Designing a minibinder against 2,5-didehydrogluconate reductase

How can a small protein cover greasy side chains while also accommodating the charged groups among them? This site on 2,5-didehydrogluconate reductase (2-dehydro-L-gulonate-forming) poses that problem by mixing aromatic and aliphatic residues with several carboxylates and a lysine.

Target sequence: MMILNEYFTLSNGIQIPKIGLGTWMIEDSKVADVIVNAVQEGYRHFDTAQGYGNERGVGEGIRKCGVPREELFVTTKLEAGIKDYEDAIRAINASLEKAGLEYFDLMIIHSPQPWTDFREGEHFFEGNLAAWQALEEAFKAGKLRAIGVSNFERPDLDNLLENGTVRPMVNQILAHPGNTPTDLIRYTQSQGILVEAYSPVAHGKIFNRPELRAVADNYGVTIAQLCIRYCLQLGMLPLPKTVTPAWMRENAAVDFEITEADMNLLANAETFSDYGDAAIFPVYGGKLLPDGTCVAR

Starting binder sequence: MVEEAKKKLEEFREAVEEAKESKDKEEAQQVIFALYQYIQAVSDAEEEEGDEELKKLLKEFRKLLFELMQAYEALQ

Predicted structure:
């Protein structure tokens, strides 16, 4: 599969495989075997986070998969709530120790706000710059080969671009047909920043859209393959999650090309807001209240 | 499913309190994920059956998840 041997180039010249395996909700005790299986299927890029609770297991998988470390790309994320320089320094070192790695290929700030404040108006500009300074120090020390952000909007990006000494190399955001933040993607790319797309298949809920099925049928592919290719043709790096080797292979079988007309159809697809129970998490547009109700943000 | 869910709710209440008392971020993360996965199972069953007791239980599980997620964030 051609995509497994293709790379984007980050602004500092580092090569990043065009598709990565997301590890959210994969247990720490099981993720090492998932990584070994994915490496056997040709994957070389893995995405974890401090907030996933599986960095130890990811590190174990990296060490035992049978591929040299320098051929692998490992991303982790600084917890959303860490907005203090000294806390960020400690957390970076703790991630390296927990994973048992001498370096991460990429570390990104998980959110511009703590999750409880996500998209509620405050930007945490000073706290984000403090966290960024810690990432810059680790980058200069060789502990992180690249640094970036996640869920950053234009004002959040501008804060780092204007006030930092190292430019962010990645912005990882939610993106798929039915939820494509085109203006943010264009702005991010115009700054030389790679966009990564998380949840490119919307937790499987997008499969119930007959208009997407019709488009996928025209190419003889699954909706998952359509969504992954859609991200790639927008210049984004998709991070689909699966533990199933057959689906790892399917997700990488995306060598077809979507026409410009169908790309426009997908970009203008009816707004998707039904992430099911995942809407409890702020990035999917919901807010869980103290009384157990979940409302739209 | 209702009687099983009632039993699990009490088990999760205990697990949440233990995680909060320990102040162990990894333990809290594990309980958050387990609770979320069980919420998915109850939600699927409620959607299929339309049971009012399952709806009430689902809301109780979500209240518990909110409590633990808020405590987790405070751990920094």

The 76-residue binder meets the target mainly through its second and third helices. Each trial makes one mutation in the incumbent, the best design so far. Every structure and every effect on binding described here comes from computation, not experiment.

1. K63L replaces a helix 3 lysine that rests against target Asp291. Would this variant outcompete the incumbent? Prediction: No, it would plausibly lose by a wide margin. No reliable bound arrangement emerges, so the leucine's contacts are unknown. A hydrocarbon side chain may be a poor substitute for a positive charge beside a carboxylate.

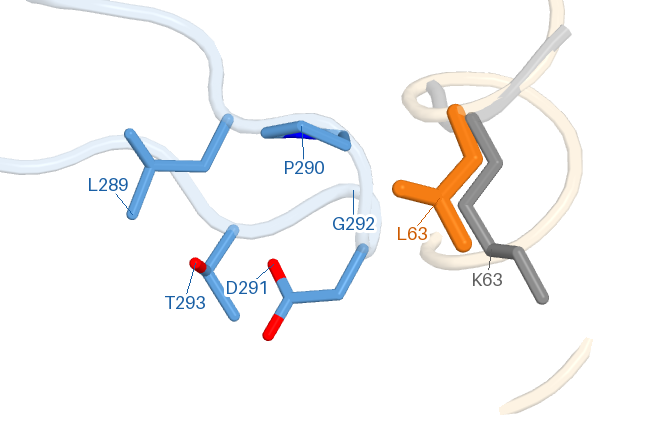
K63L laid onto the earlier design's pose near target residues Leu289 to Thr293, with the old side chain gray, the new one orange and the target's residues blue. Each close-up shows one of several predicted models, with close polar atoms joined by dashes; some don't hold up in repeat predictions, and the text doesn't count them.

2. Q40H changes a helix 2 glutamine that lies against target Asp277. How does the variant fare compared with the incumbent? Prediction: About equally, so Gln40 stays. The histidine forms a hydrogen bond to Asp277, while binder Gln37 loses touch with target Met25. The gain and the loss may cancel.

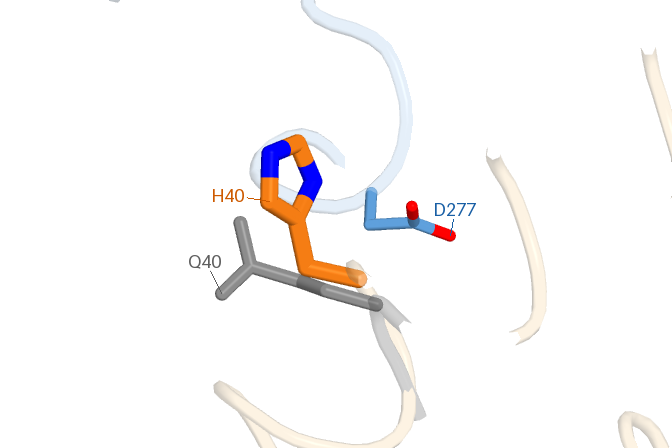
Q40H beside target Asp277.

3. K59I alters a helix 3 lysine that contacts target Asp291 and Gly292. What is the binding verdict? Prediction: Favorable, with stronger binding expected, and K59I is carried forward. Isoleucine keeps only the Gly292 contact. Because glycine leaves its backbone accessible, a compact nonpolar group may settle there more readily than a long, flexible lysine.

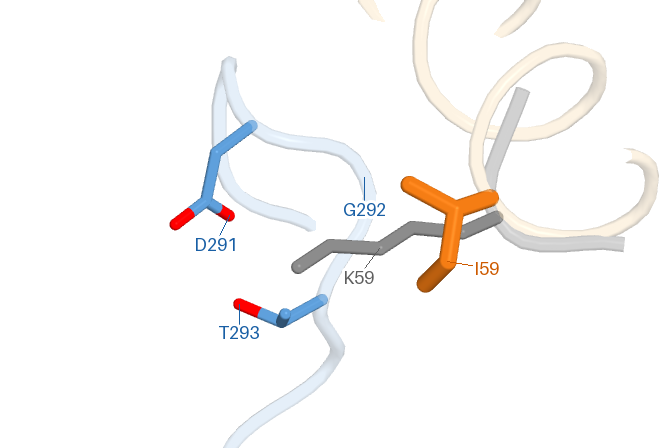
K59I with target Asp291, Gly292 and Thr293.

4. F66M replaces a helix 3 ring that lies across target Leu288, Leu289 and Pro290. Which binds more strongly, variant or incumbent? Prediction: The incumbent, by far. The variant cannot be placed on the target with confidence. Methionine is also nonpolar, which suggests that this patch needs the breadth and rigidity of the ring as well as its greasiness.

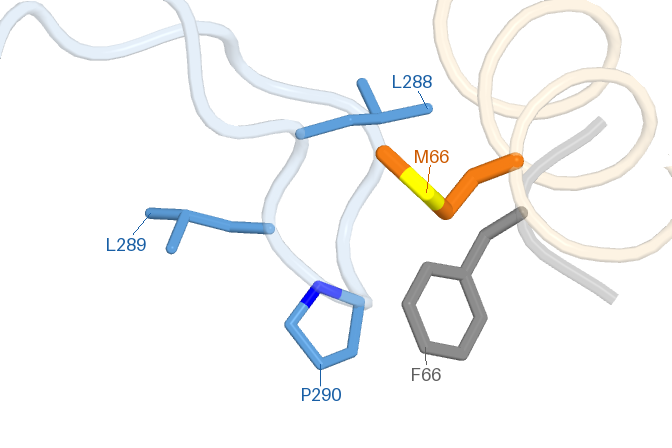
F66M with target Leu288, Leu289 and Pro290.

5. K63N puts a short, neutral amide in place of the helix 3 lysine touching target Asp291. Is it a help, a hindrance or neither? Prediction: A severe hindrance, and Lys63 remains. The modelled complex is too uncertain to interpret. Since polar asparagine and nonpolar leucine both do badly, lysine's reach, its charge or both probably matter.

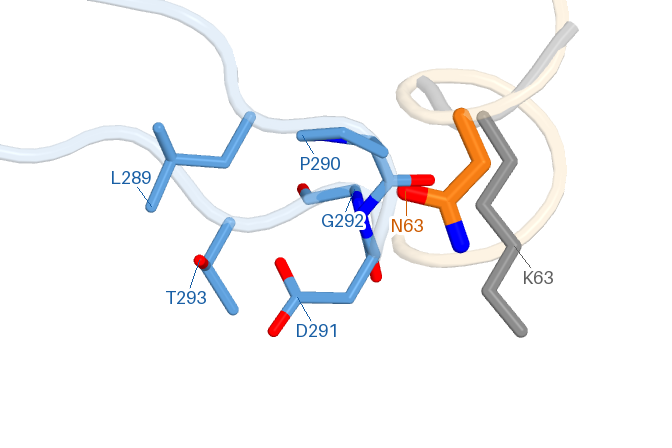
K63N laid onto the earlier design's pose, near target residues Leu289 to Thr293.

6. R62Y removes a helix 3 arginine that forms a salt bridge with target Asp277 and leans on target Leu288 and Gly292. Would the variant outcompete the incumbent? Prediction: No, it would plausibly fall far behind. There is no trustworthy placement for it. Tyrosine offers a packing surface, but presumably cannot replace arginine's pairing of a long stem with a charged tip.

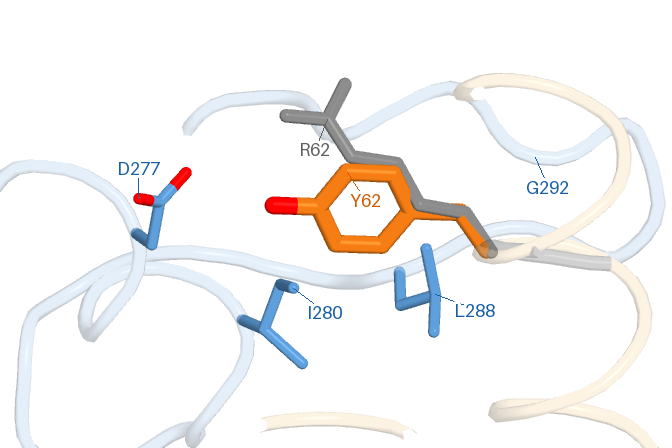
R62Y laid onto the earlier design's pose, with target Asp277, Ile280, Leu288 and Gly292.

7. Y36E changes a helix 2 tyrosine nestled among target Met25, Asp277, Ala278, Ile280 and Phe281, with a hydrogen bond to the Ala278 backbone. How does the variant fare against the incumbent? Prediction: Much worse. Its position on the target is unresolved. Glutamate probably gives up the ring's broad packing and brings a negative charge into largely nonpolar surroundings, close to Asp277.

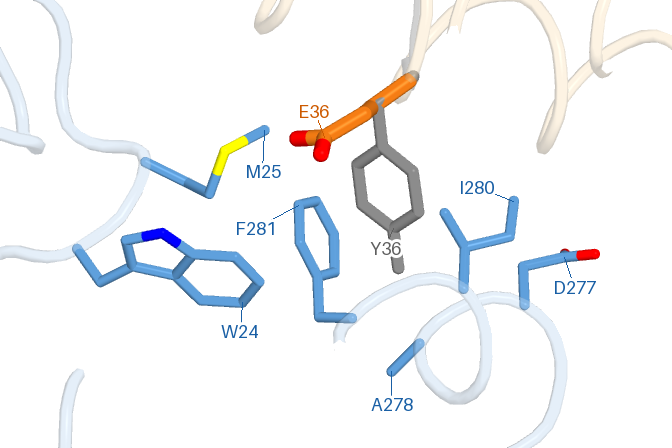
Y36E laid onto the earlier design's pose, among target Trp24, Met25, Asp277, Ala278, Ile280 and Phe281.

8. Q76N shortens the binder's last residue, a loop glutamine that hydrogen-bonds to target Glu79 and touches target Gly81. What is the verdict on binding? Prediction: Favorable, and Q76N joins the incumbent. Asparagine stays against Gly81 without that hydrogen bond. Elsewhere, binder Met69 picks up contact with target Phe281, while binder Gln29 loses its bond to the backbone of target Gly53. These mixed changes do not clearly explain the gain.

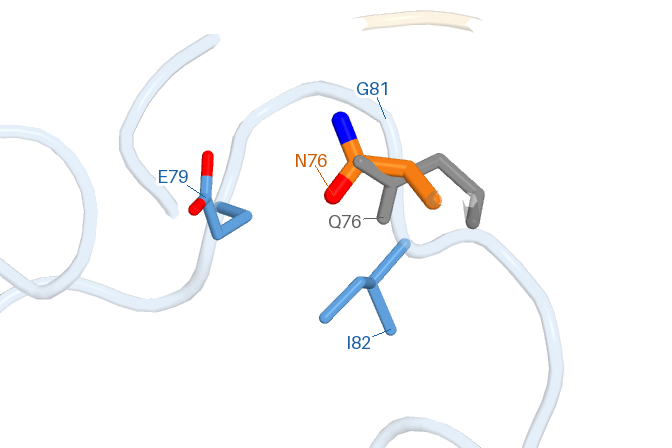
Q76N with target Glu79, Gly81 and Ile82.

9. L65F enlarges a helix 3 leucine seated against target Ile280 and Leu288. Which ranks as the stronger binder, variant or incumbent? Prediction: The incumbent. The ring keeps both partners and reaches target Phe281, and some contacts appear elsewhere. However, binder Gln29, Phe33 and Gln37 lose their packing with target Gly51, Tyr52 and Met25, respectively. Extra bulk on helix 3 may unseat helix 2.

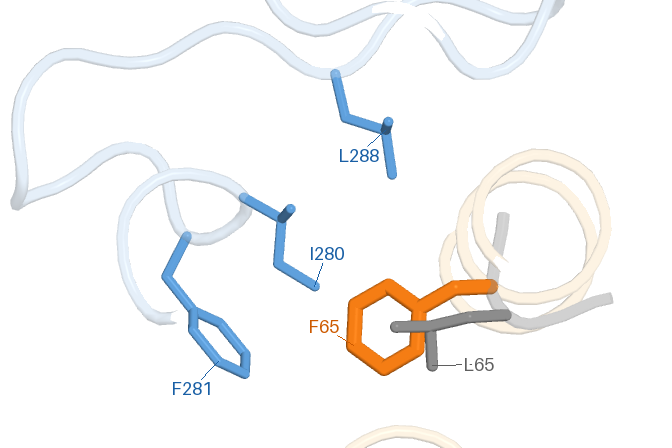
L65F with target Ile280, Phe281 and Leu288.

10. E26L replaces a helix 2 glutamate that lies along target Lys98 and forms a salt bridge with it. Does it help binding, hinder it or neither? Prediction: Neither, really, so the incumbent stands. The binder shifts, bringing the leucine against target Gln50 and Glu79. Binder Lys25 trades its salt bridge with Glu79 for a hydrogen bond to the backbone of target Gly81. The new contacts may roughly repay the lost charge pairs.

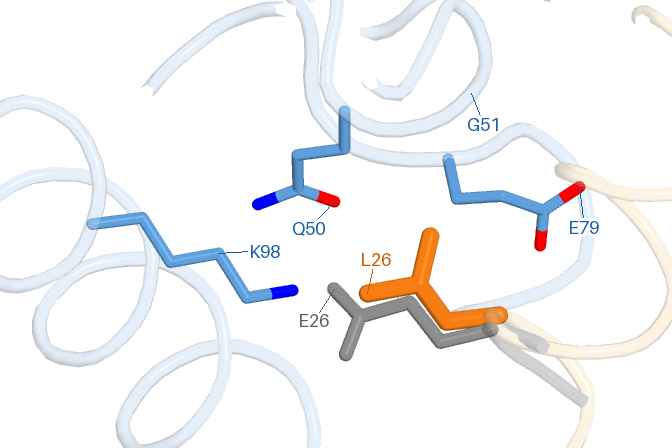
E26L with the old binder laid onto the new pose, near target Gln50, Gly51, Glu79 and Lys98.

11. E73F changes a helix 3 glutamate that only grazes target Gly81, Pro114, Trp115 and Thr116. Would this variant beat the incumbent to the target? Prediction: No, it would plausibly lose heavily. Phenylalanine presses against Trp115 and Thr116, but packing is lost between binder Arg62 and target Leu288, and between binder Tyr72 and target Glu79. Making room for the ring may disturb more valuable contacts.

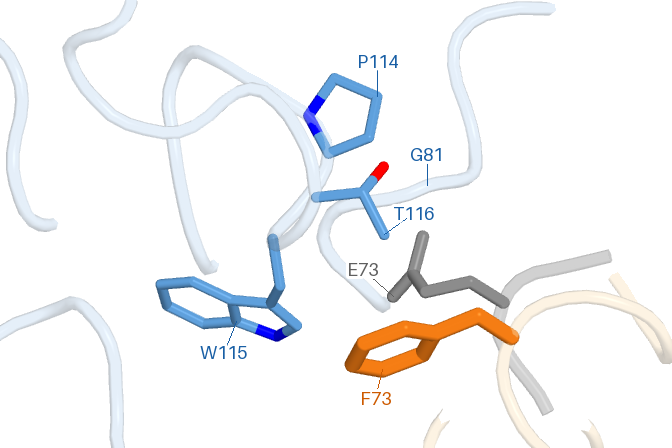
E73F with target Gly81, Pro114, Trp115 and Thr116.

12. E73D shortens the same lightly engaged glutamate while keeping its charge. How does this variant compare with the incumbent? Prediction: It fares worse, and Glu73 is retained. Aspartate merely brushes target Trp115 and Thr116. The contacts explain little, although glutamate favors a helix more than either aspartate or phenylalanine does, which may contribute.

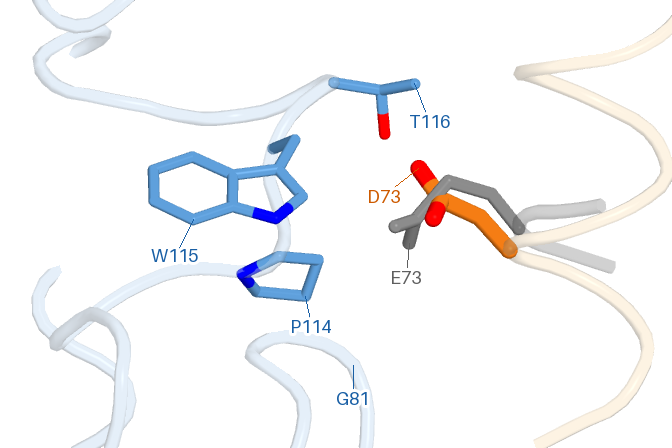
E73D with target Gly81, Pro114, Trp115 and Thr116.

13. Q40L swaps the helix 2 glutamine beside target Asp277 for a hydrocarbon side chain. What is the binding verdict? Prediction: Unfavorable, with weaker binding expected. Leucine still touches Asp277. Among other rearrangements, binder Tyr36 leaves that aspartate and meets target Trp24. Since histidine is tolerated here, the carboxylate seems to prefer a neighbor able to donate a hydrogen bond.

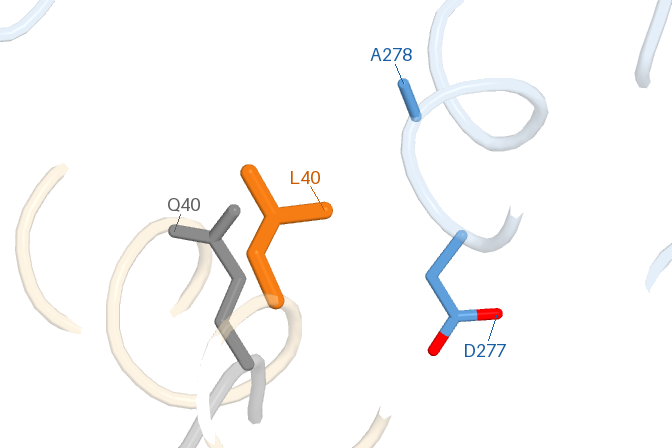
Q40L with target Asp277 and Ala278.

14. K25Y replaces a helix 2 lysine that makes a salt bridge with target Glu79. Which holds the target more strongly, variant or incumbent? Prediction: The incumbent, by a large margin. Tyrosine lies against Glu79 and hydrogen-bonds to it, but binder Glu73 now sits near that same carboxylate. Removing the positive charge probably leaves repulsion between the two acids uncompensated.

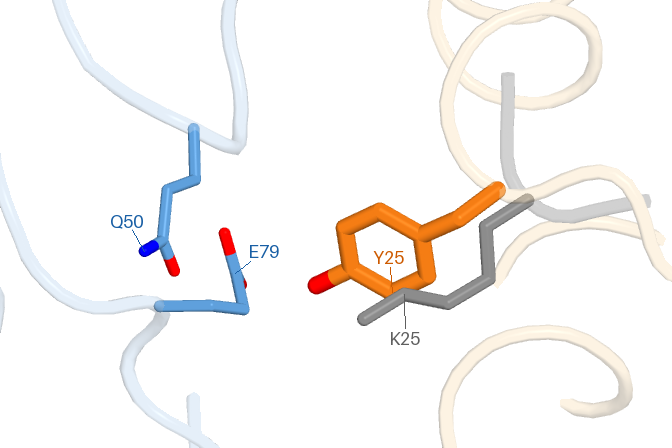
K25Y with target Gln50 and Glu79.

15. E26D trims one methylene from the helix 2 glutamate paired with target Lys98. Is that a help, a hindrance or neither? Prediction: A help, and E26D is carried forward. Aspartate preserves both the packing and the salt bridge, so the contacts alone do not account for the difference. A shorter side chain may sacrifice less freedom of motion in making the same pair.

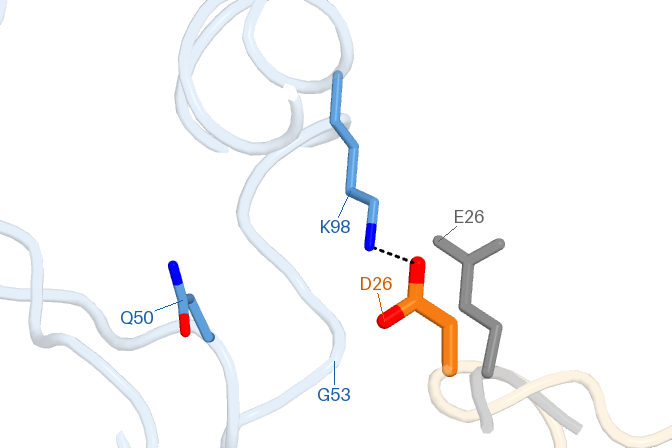
E26D with target Gln50, Gly53 and Lys98.

16. Q70L alters a helix 3 glutamine that scarcely reaches target Thr116. Would the variant outcompete the incumbent? Prediction: Plausibly not; they look evenly matched, and Gln70 stays. Leucine makes equally faint contact with Thr116, suggesting that this position is too peripheral for the change in polarity to matter.

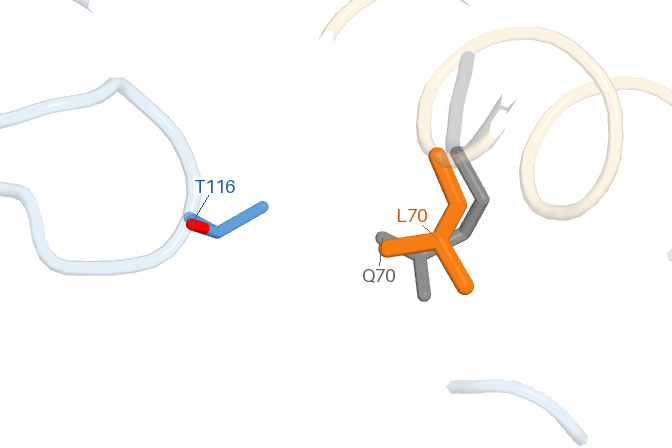
Q70L beside target Thr116.

17. Y72R replaces a helix 3 tyrosine that rests on target Glu79 and hydrogen-bonds to it. How does the variant fare against the incumbent? Prediction: It fares better, and Y72R is kept. Arginine forms a salt bridge with Glu79 and a hydrogen bond to the backbone of target Gln50. Binder Lys25 gives up its own bridge to Glu79, and binder Met69 and Asn76 lose some packing. Arginine's ability to engage both a carboxylate and a backbone group probably outweighs those losses.

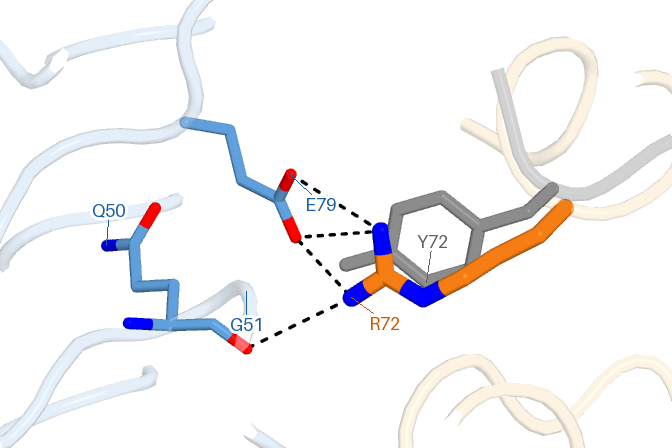
Y72R with target Gln50, Gly51 and Glu79.

The best design overall is E26D/K59I/Y72R/Q76N. It is predicted to bind far better than the starting design, and its interface is modelled with confidence.

Final binder sequence: MVEEAKKKLEEFREAVEEAKESKDKDEAQQVIFALYQYIQAVSDAEEEEGDEELKKLLIEFRKLLFELMQAREALN

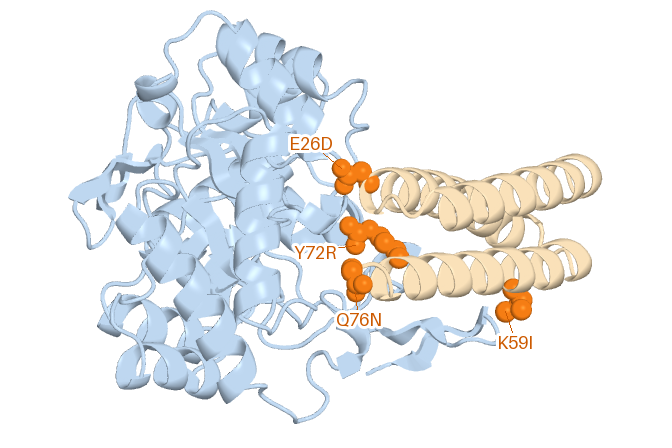
The whole final complex, with the target pale blue, the binder pale orange and the side chains changed by E26D/K59I/Y72R/Q76N as orange spheres.

What does this target want from a binder? The predictions favor a closely fitted nonpolar core. Binder Tyr36 supplies a ring among target Met25, Ile280 and Phe281, binder Phe66 supplies another over target Leu288 to Pro290, and leucine suits binder position 65. Binder Phe33 and Met69 extend this surface, although neither is varied.

Around the core, the predictions favor complementary charges: binder Arg62 with target Asp277, binder Lys63 near target Asp291, binder Arg72 with target Glu79, and binder Asp26 with target Lys98. Elsewhere on the binder, they prefer isoleucine at 59, a hydrogen-bond donor at 40, glutamate at 73 and asparagine at 76. Lysine is preferred to tyrosine at 25, though that comparison precedes the arrival of Arg72.

The predictions argue against removing the rings at binder positions 36 and 66, neutralizing positions 62 and 63, leaving target Glu79 without a positive partner, or introducing phenylalanine at binder positions 65 and 73, where new local contacts come with losses elsewhere.